Mutating a nanobody against a Saccharopolyspora Dabb family protein

An aspartate, set in a loop just beyond an alanine-rich helix, marked the site where this nanobody sat on its target, a Dabb family protein from Saccharopolyspora. All structures and binding effects here were computed, and however plausible they seem, none was measured.

Target sequence: MKHRVHPQDGEVLMTLQHVVAFRFGNEPTDDQLAEMRAGIESLTTIGEARTIRFGPDLTGQRTRGYSHLLLMEFDDEQSLQRYQRDPVHQRFAAWIAAHDVTLLVFDYHLDDRTIIWPKD

Starting nanobody: QVQLVESGGGLVQAGGSLRLSCAASESTFSTYAMGWFRQAPGPEREFVATITSSGGTPYYRNSVKGRFTISRDNAKNTVYLQMNNMKPEDTAVYYCAAVEGEYRFPPEDFDYWGQGTQVTVSS

This is the structural model for those sequences.
Amino acid sequence: MKHRVHPQDGEVLMTLQHVVAFRFGNEPTDDQLAEMRAGIESLTTIGEARTIRFGPDLTGQRTRGYSHLLLMEFDDEQSLQRYQRDPVHQRFAAWIAAHDVTLLVFDYHLDDRTIIWPKD
Amino acid sequence: QVQLVESGGGLVQAGGSLRLSCAASESTFSTYAMGWFRQAPGPEREFVATITSSGGTPYYRNSVKGRFTISRDNAKNTVYLQMNNMKPEDTAVYYCAAVEGEYRFPPEDFDYWGQGTQVTVSS
């Protein structure tokens, strides 16, 4: 039970949320999706991200053609920059460019001003 | 400041060839990654090819591999795009772009752009 407590104000470590949505120019083959997943899994070897989450859109509504979402958490902007400059990330970026995949990217801080707790 | 000027665009029959050139101003060209992008009617510039600042390593979108070749001549401050076996879907305005550093891919990462040169492939 002890570890169910929400972070308190002042206990929230400031982290950077790196959000990436993927839109394919053409319907991806099963092999291309497997290559993409393998590329994303390889990003764990860089060692900068605290978490990596990746998956397909569920509902298909208001997606504007984006079909997959990647969520990554970093300590700060310098950690994100080291990740982006890493050769493993650059090989994944080359794959993205080669396969006509469009990205939508948002980076924002998760802190006590951006967390909106639901009222009960 | 880097100024880029494309040349070599024009009309070509399907199956034909065309060579684009991009001349850079008197800058330290060898420290720049160079790229070619294209824009057909639509909202975004499409990655075509990029070449690294060091070693001259090329990268291509899959639909142009084997047909297009990017190369650079650092002595002439020039990057080229040789386009062979051209198809109607290659019709676009082609842009040269530059960024300092080893390499980049998305158009948003490139700092300097040329004016564009029209390439039209007739069937």

Residues were numbered sequentially along each chain, without an antibody scheme. The nanobody's framework held one end of the site. Its Arg61 formed a salt bridge with target Asp100, although its Glu46 lay close to that same negative charge. Its Glu44 paired with target Arg23, and its Asn62 hydrogen-bonded to target Ala98 and His99. Along the target helix, framework Phe47 rested on Ala97, CDR2 Tyr59 on Ala94, CDR3 Tyr103 on Gln90, and CDR3 Phe105 across Ala93, Ala94 and Ala97. Each mutant was made from the best design so far, called the working design, and compared with it.

1. For binding to the target, mutating tyrosine 103 to histidine in CDR3 was predicted to be beneficial. The tyrosine had leaned on target Gln90 and hydrogen-bonded to it, whereas histidine only grazed it. Nearby, binder Glu102 gained contact with target Arg85. A smaller residue may have let the loop settle differently. This mutant became the working design.

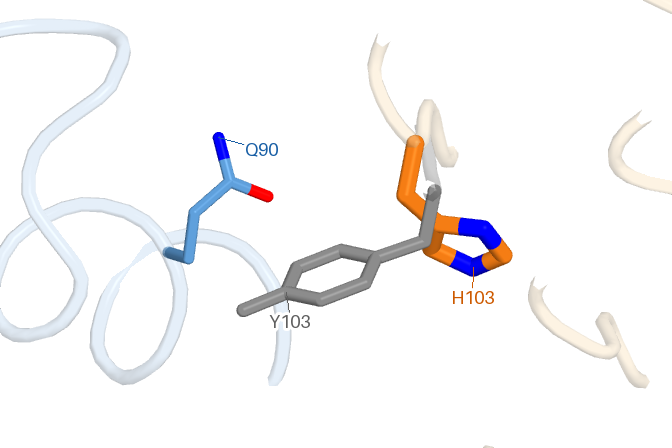
Tyrosine 103 to histidine beside target Gln90, with the old side chain gray, the new one orange and target residues blue. Only one of the repeated predictions is pictured each time, with dashes for its possible hydrogen bonds; a bond that most other predictions lack is treated as absent in the text.

2. Tyrosine 59 to phenylalanine, with histidine 103 to serine, gave a binder predicted to be far looser than the working design. No reliable binding arrangement emerged. The first mutation removed a hydroxyl from the residue covering target Ala94, and the second shortened a side chain that scarcely reached Gln90. Their effects could not be separated.

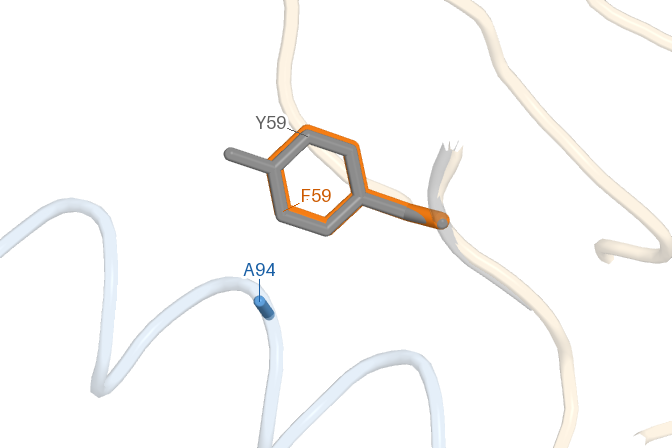
Tyrosine 59 to phenylalanine, overlaid on the earlier pose, with target Ala94.

3. With tyrosine 59 to serine and phenylalanine 105 to methionine, computed binding fell sharply and the model could not place the nanobody with confidence. Both rings had lain against the target's helical alanines. Alanine leaves a shallow, nonpolar surface, which a small serine and a flexible methionine may have covered poorly.

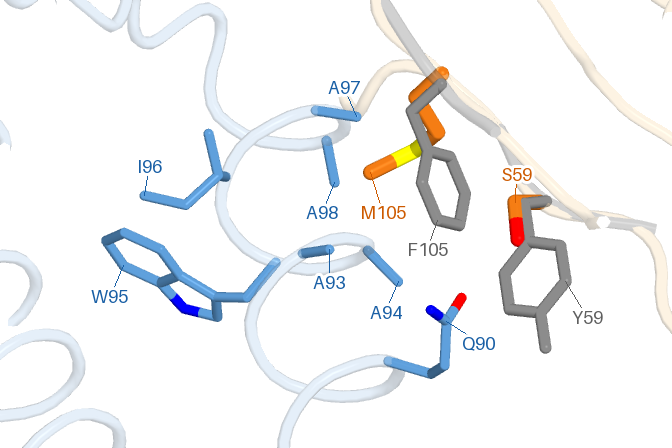
Tyrosine 59 to serine and phenylalanine 105 to methionine, overlaid on the earlier pose, with the target helix including Ala93, Ala94 and Ala97.

4. The mutant combining tyrosine 59 to phenylalanine and phenylalanine 105 to tryptophan was predicted to perform much worse than the working design. Its placement was uncertain, although both residues facing the alanines remained aromatic. The larger tryptophan may not have fitted, but the missing hydroxyl at 59 could also have been responsible.

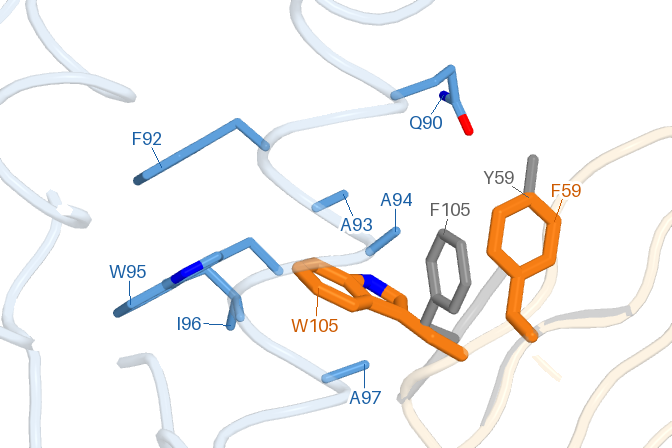
Tyrosine 59 to phenylalanine and phenylalanine 105 to tryptophan, overlaid on the earlier pose, with target residues including Ala93, Ala94 and Ala97.

5. Glutamate 102 to leucine together with phenylalanine 105 to methionine was very harmful to modelled binding, leaving no dependable pose. In the working design, CDR3 Glu102 had touched target Arg85 and formed a salt bridge with it. Leucine could not supply that charge, and the ring over the alanines was removed at the same time.

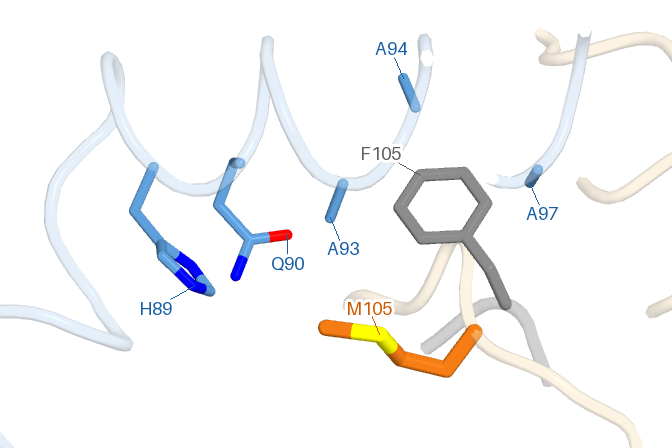
Phenylalanine 105 to methionine, overlaid on the earlier pose, with target His89, Gln90, Ala93, Ala94 and Ala97.

6. Threonine 52 to serine, with proline 106 to phenylalanine, was predicted to benefit binding. CDR2 position 52 made no lasting target contact before or after. Pro106 in CDR3 had made none either, but phenylalanine reached target Ala93 and Ile96 on the helix and Leu103 on a strand. Covering this hydrophobic patch was the likelier source of the gain, though the mutation was not tested alone. Binder Glu102 no longer nestled against target Arg85. Both mutations entered the working design.

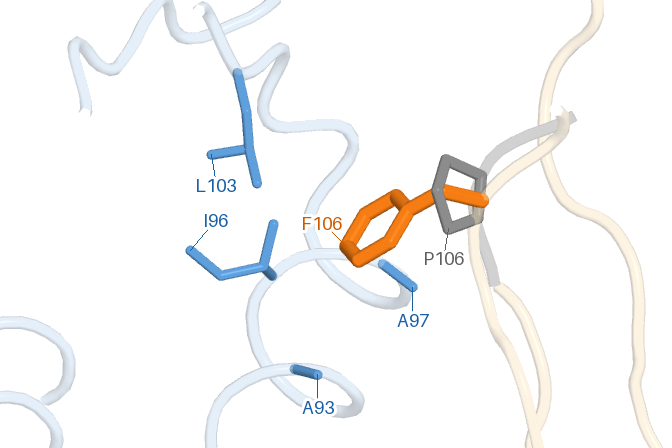
Proline 106 to phenylalanine, with target Ala93, Ile96, Ala97 and Leu103.

7. Phenylalanine 105 to tyrosine left the binder likely looser than the working design, according to the model. The ring still covered target Ala93, Ala94 and Ala97. Elsewhere, binder Asn62 gained a hydrogen bond to the backbone of target Ala98, while binder Glu44 lost its salt bridge with target Arg23. The added hydroxyl may have suited the nonpolar surface poorly and shifted the nanobody.

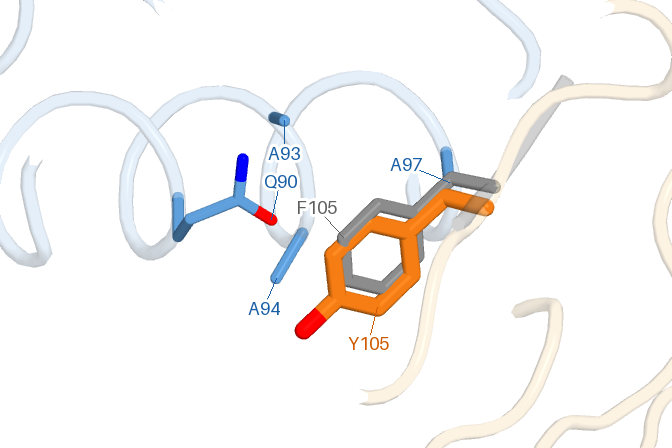
Phenylalanine 105 to tyrosine, with target Gln90, Ala93, Ala94 and Ala97.

8. For tyrosine 59 to phenylalanine plus phenylalanine 105 to leucine, the computed change in binding was a large decrease. No trustworthy complex formed in the model. Leucine kept position 105 hydrophobic but lacked the flat face that had spanned the target alanines, and the residue over Ala94 also lost its hydroxyl.

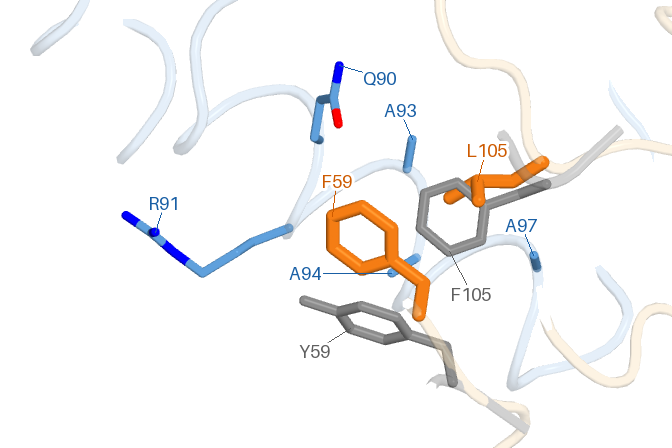
Tyrosine 59 to phenylalanine and phenylalanine 105 to leucine, with target Gln90, Arg91, Ala93, Ala94 and Ala97.

9. The form carrying tyrosine 59 to arginine and glutamate 102 to arginine fared far worse than the working design in the prediction, with no settled position on the target. Glu102 had by then only brushed target Arg85 and Gln90. Reversing its charge might have repelled Arg85, while arginine at 59 put a charge where a ring had met nonpolar Ala94.

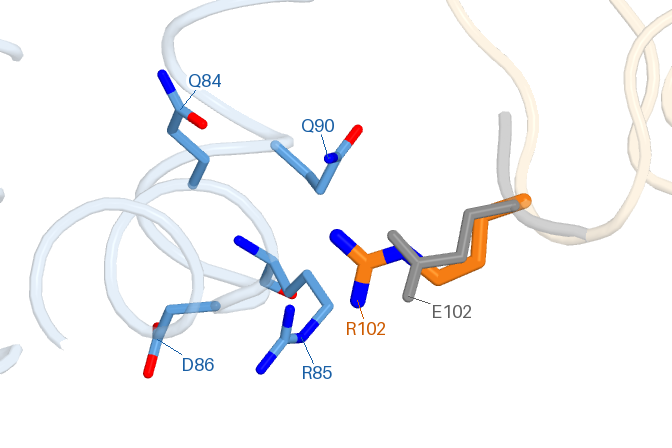
Glutamate 102 to arginine, overlaid on the earlier pose, with target Gln84, Arg85, Asp86 and Gln90.

10. Glutamate 102 to tryptophan with phenylalanine 105 to leucine was predicted to do severe harm to binding, and the docking was unreliable. A bulky ring replaced the acid near target Arg85, while the ring over the alanines was lost. Either could have contributed.

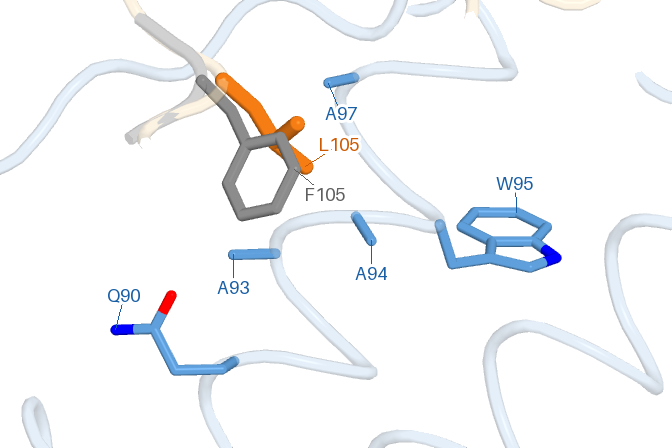
Phenylalanine 105 to leucine, overlaid on the earlier pose, with target Gln90, Ala93, Ala94, Trp95 and Ala97.

11. Phenylalanine 105 to histidine and phenylalanine 106 to glycine were together strongly detrimental to predicted binding. The model found no convincing fit. Histidine brought a polar ring to the target alanines, and glycine left no side chain to cover target Ile96 and Leu103, so much of CDR3's hydrophobic contact was probably gone.

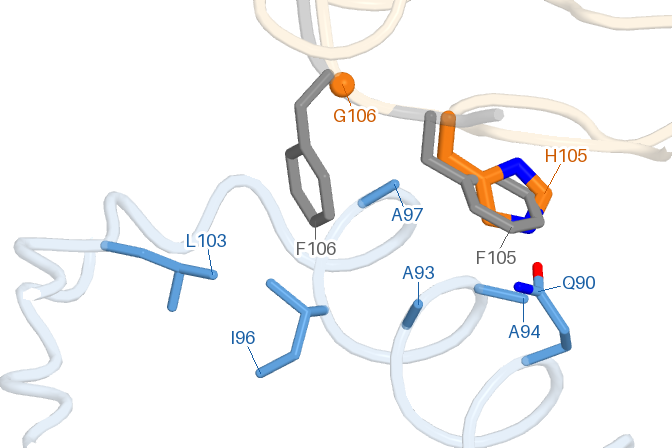
Phenylalanine 105 to histidine and phenylalanine 106 to glycine, overlaid on the earlier pose, with target residues including Ala93, Ile96, Ala97 and Leu103.

12. Histidine 103 to alanine, with glutamate 108 to aspartate, gave a binder predicted to be tighter than the working design. Where histidine had skimmed target Gln90, Ala103 hydrogen-bonded to it through the backbone. Binder Asn62 also added a hydrogen bond to the backbone of target Ala98. CDR3 position 108 had no stable target contact in either form. The small alanine may have let the loop approach more closely, though an indirect effect of Asp108 remained possible. Both mutations were carried forward.

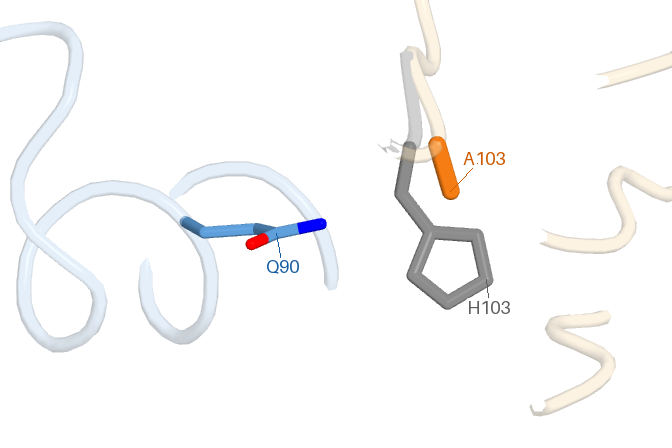
Histidine 103 to alanine, with target Gln90.

13. Phenylalanine 105 to leucine, on its own, produced a large decrease in computed binding and no credible pose. In the working design, the ring had touched target Gln90 as well as Ala93, Ala94 and Ala97. This single mutation suggested that hydrophobicity was not enough here and that the ring's shape mattered.

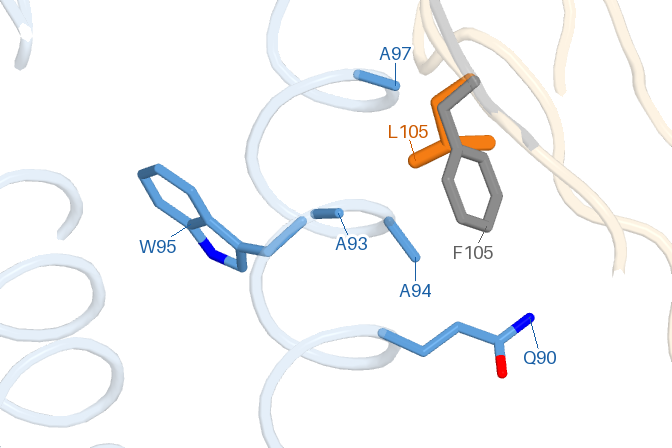
Phenylalanine 105 to leucine, overlaid on the earlier pose, with target Gln90, Ala93, Ala94, Trp95 and Ala97.

14. The mutant with tyrosine 59 to phenylalanine and phenylalanine 105 to isoleucine was expected to bind far less well than the working design. Its orientation was unresolved. Branched isoleucine, like leucine, probably could not span the target helix from Gln90 to Ala97. The contribution of the mutation facing Ala94 again remained unknown.

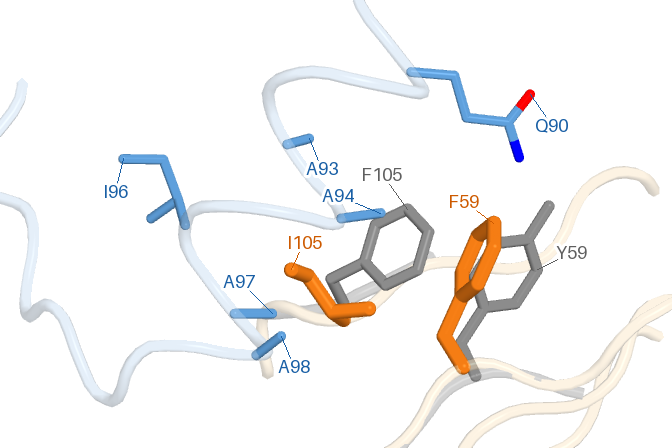
Tyrosine 59 to phenylalanine and phenylalanine 105 to isoleucine, overlaid on the earlier pose, with target residues including Gln90, Ala93, Ala94 and Ala97.

15. Phenylalanine 105 to histidine with phenylalanine 106 to aspartate greatly harmed modelled binding, and no clear binding mode survived. Both hydrophobic rings gave way to polar groups. Burying an aspartate against target Ala93, Ile96 and Leu103 would probably have been costly, since none offered a compensating charge.

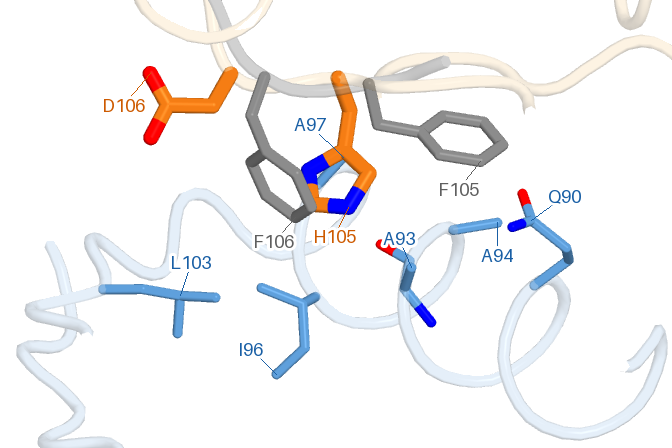
Phenylalanine 105 to histidine and phenylalanine 106 to aspartate, overlaid on the earlier pose, with target residues including Ala93, Ile96, Ala97 and Leu103.

16. Alanine 103 to tyrosine with phenylalanine 106 to proline was predicted to be highly detrimental. These reversions put bulk back beside target Gln90 and removed the ring from target Ile96 and Leu103. The nanobody could no longer be placed reliably. The contacts did not fully explain this, because the starting design had docked with both residues.

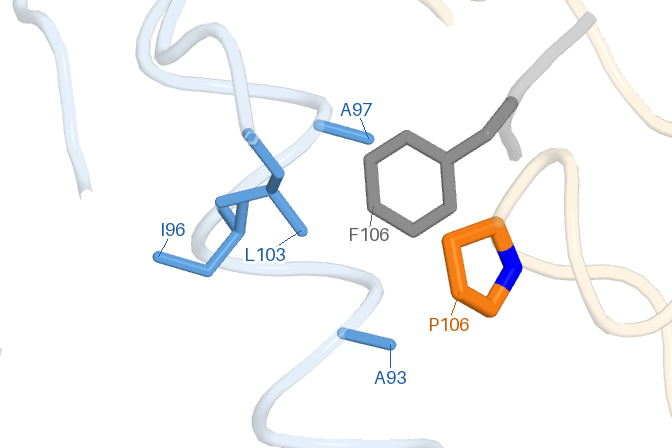
Phenylalanine 106 to proline, overlaid on the earlier pose, with target Ala93, Ile96, Ala97 and Leu103.

The best design overall was mutant 12, which differed from the start by threonine 52 to serine, tyrosine 103 to alanine, proline 106 to phenylalanine and glutamate 108 to aspartate. It was predicted to bind far better than the starting nanobody, with moderate confidence in the modelled interface.

Final nanobody: QVQLVESGGGLVQAGGSLRLSCAASESTFSTYAMGWFRQAPGPEREFVATISSSGGTPYYRNSVKGRFTISRDNAKNTVYLQMNNMKPEDTAVYYCAAVEGEARFFPDDFDYWGQGTQVTVSS

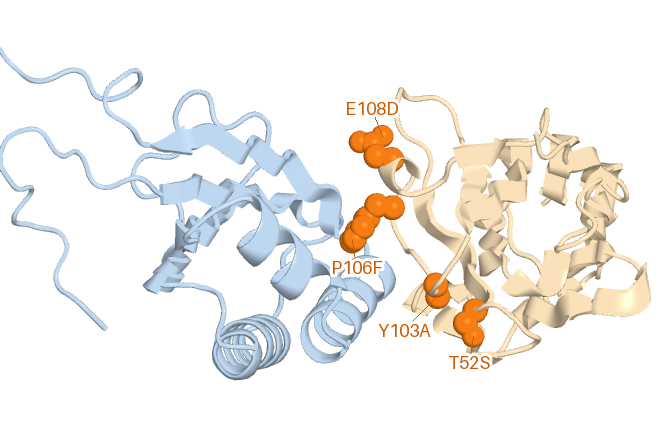
The whole final complex, with the target pale blue, the nanobody pale orange and the side chains that differ from the start as orange spheres.

The predictions favored flat hydrophobic rings against this target's alanine-rich helix. Binder Phe105 was the clearest case, since even tyrosine or leucine alone lowered predicted binding. The best designs also had Phe106 reaching target Ile96 and Leu103, and the best of all had a small alanine at binder position 103, with its backbone bonded to target Gln90. Binder Tyr59 and Glu102 appeared worth keeping, although neither was mutated alone. Framework Glu44, Phe47, Arg61 and Asn62 were never varied, but supplied charge pairing, packing and hydrogen bonds around target Arg23 and Ala97 to Asp100. The predictions argued against aliphatic, polar or enlarged replacements at binder position 105, and against giving up the hydrophobic ring at 106.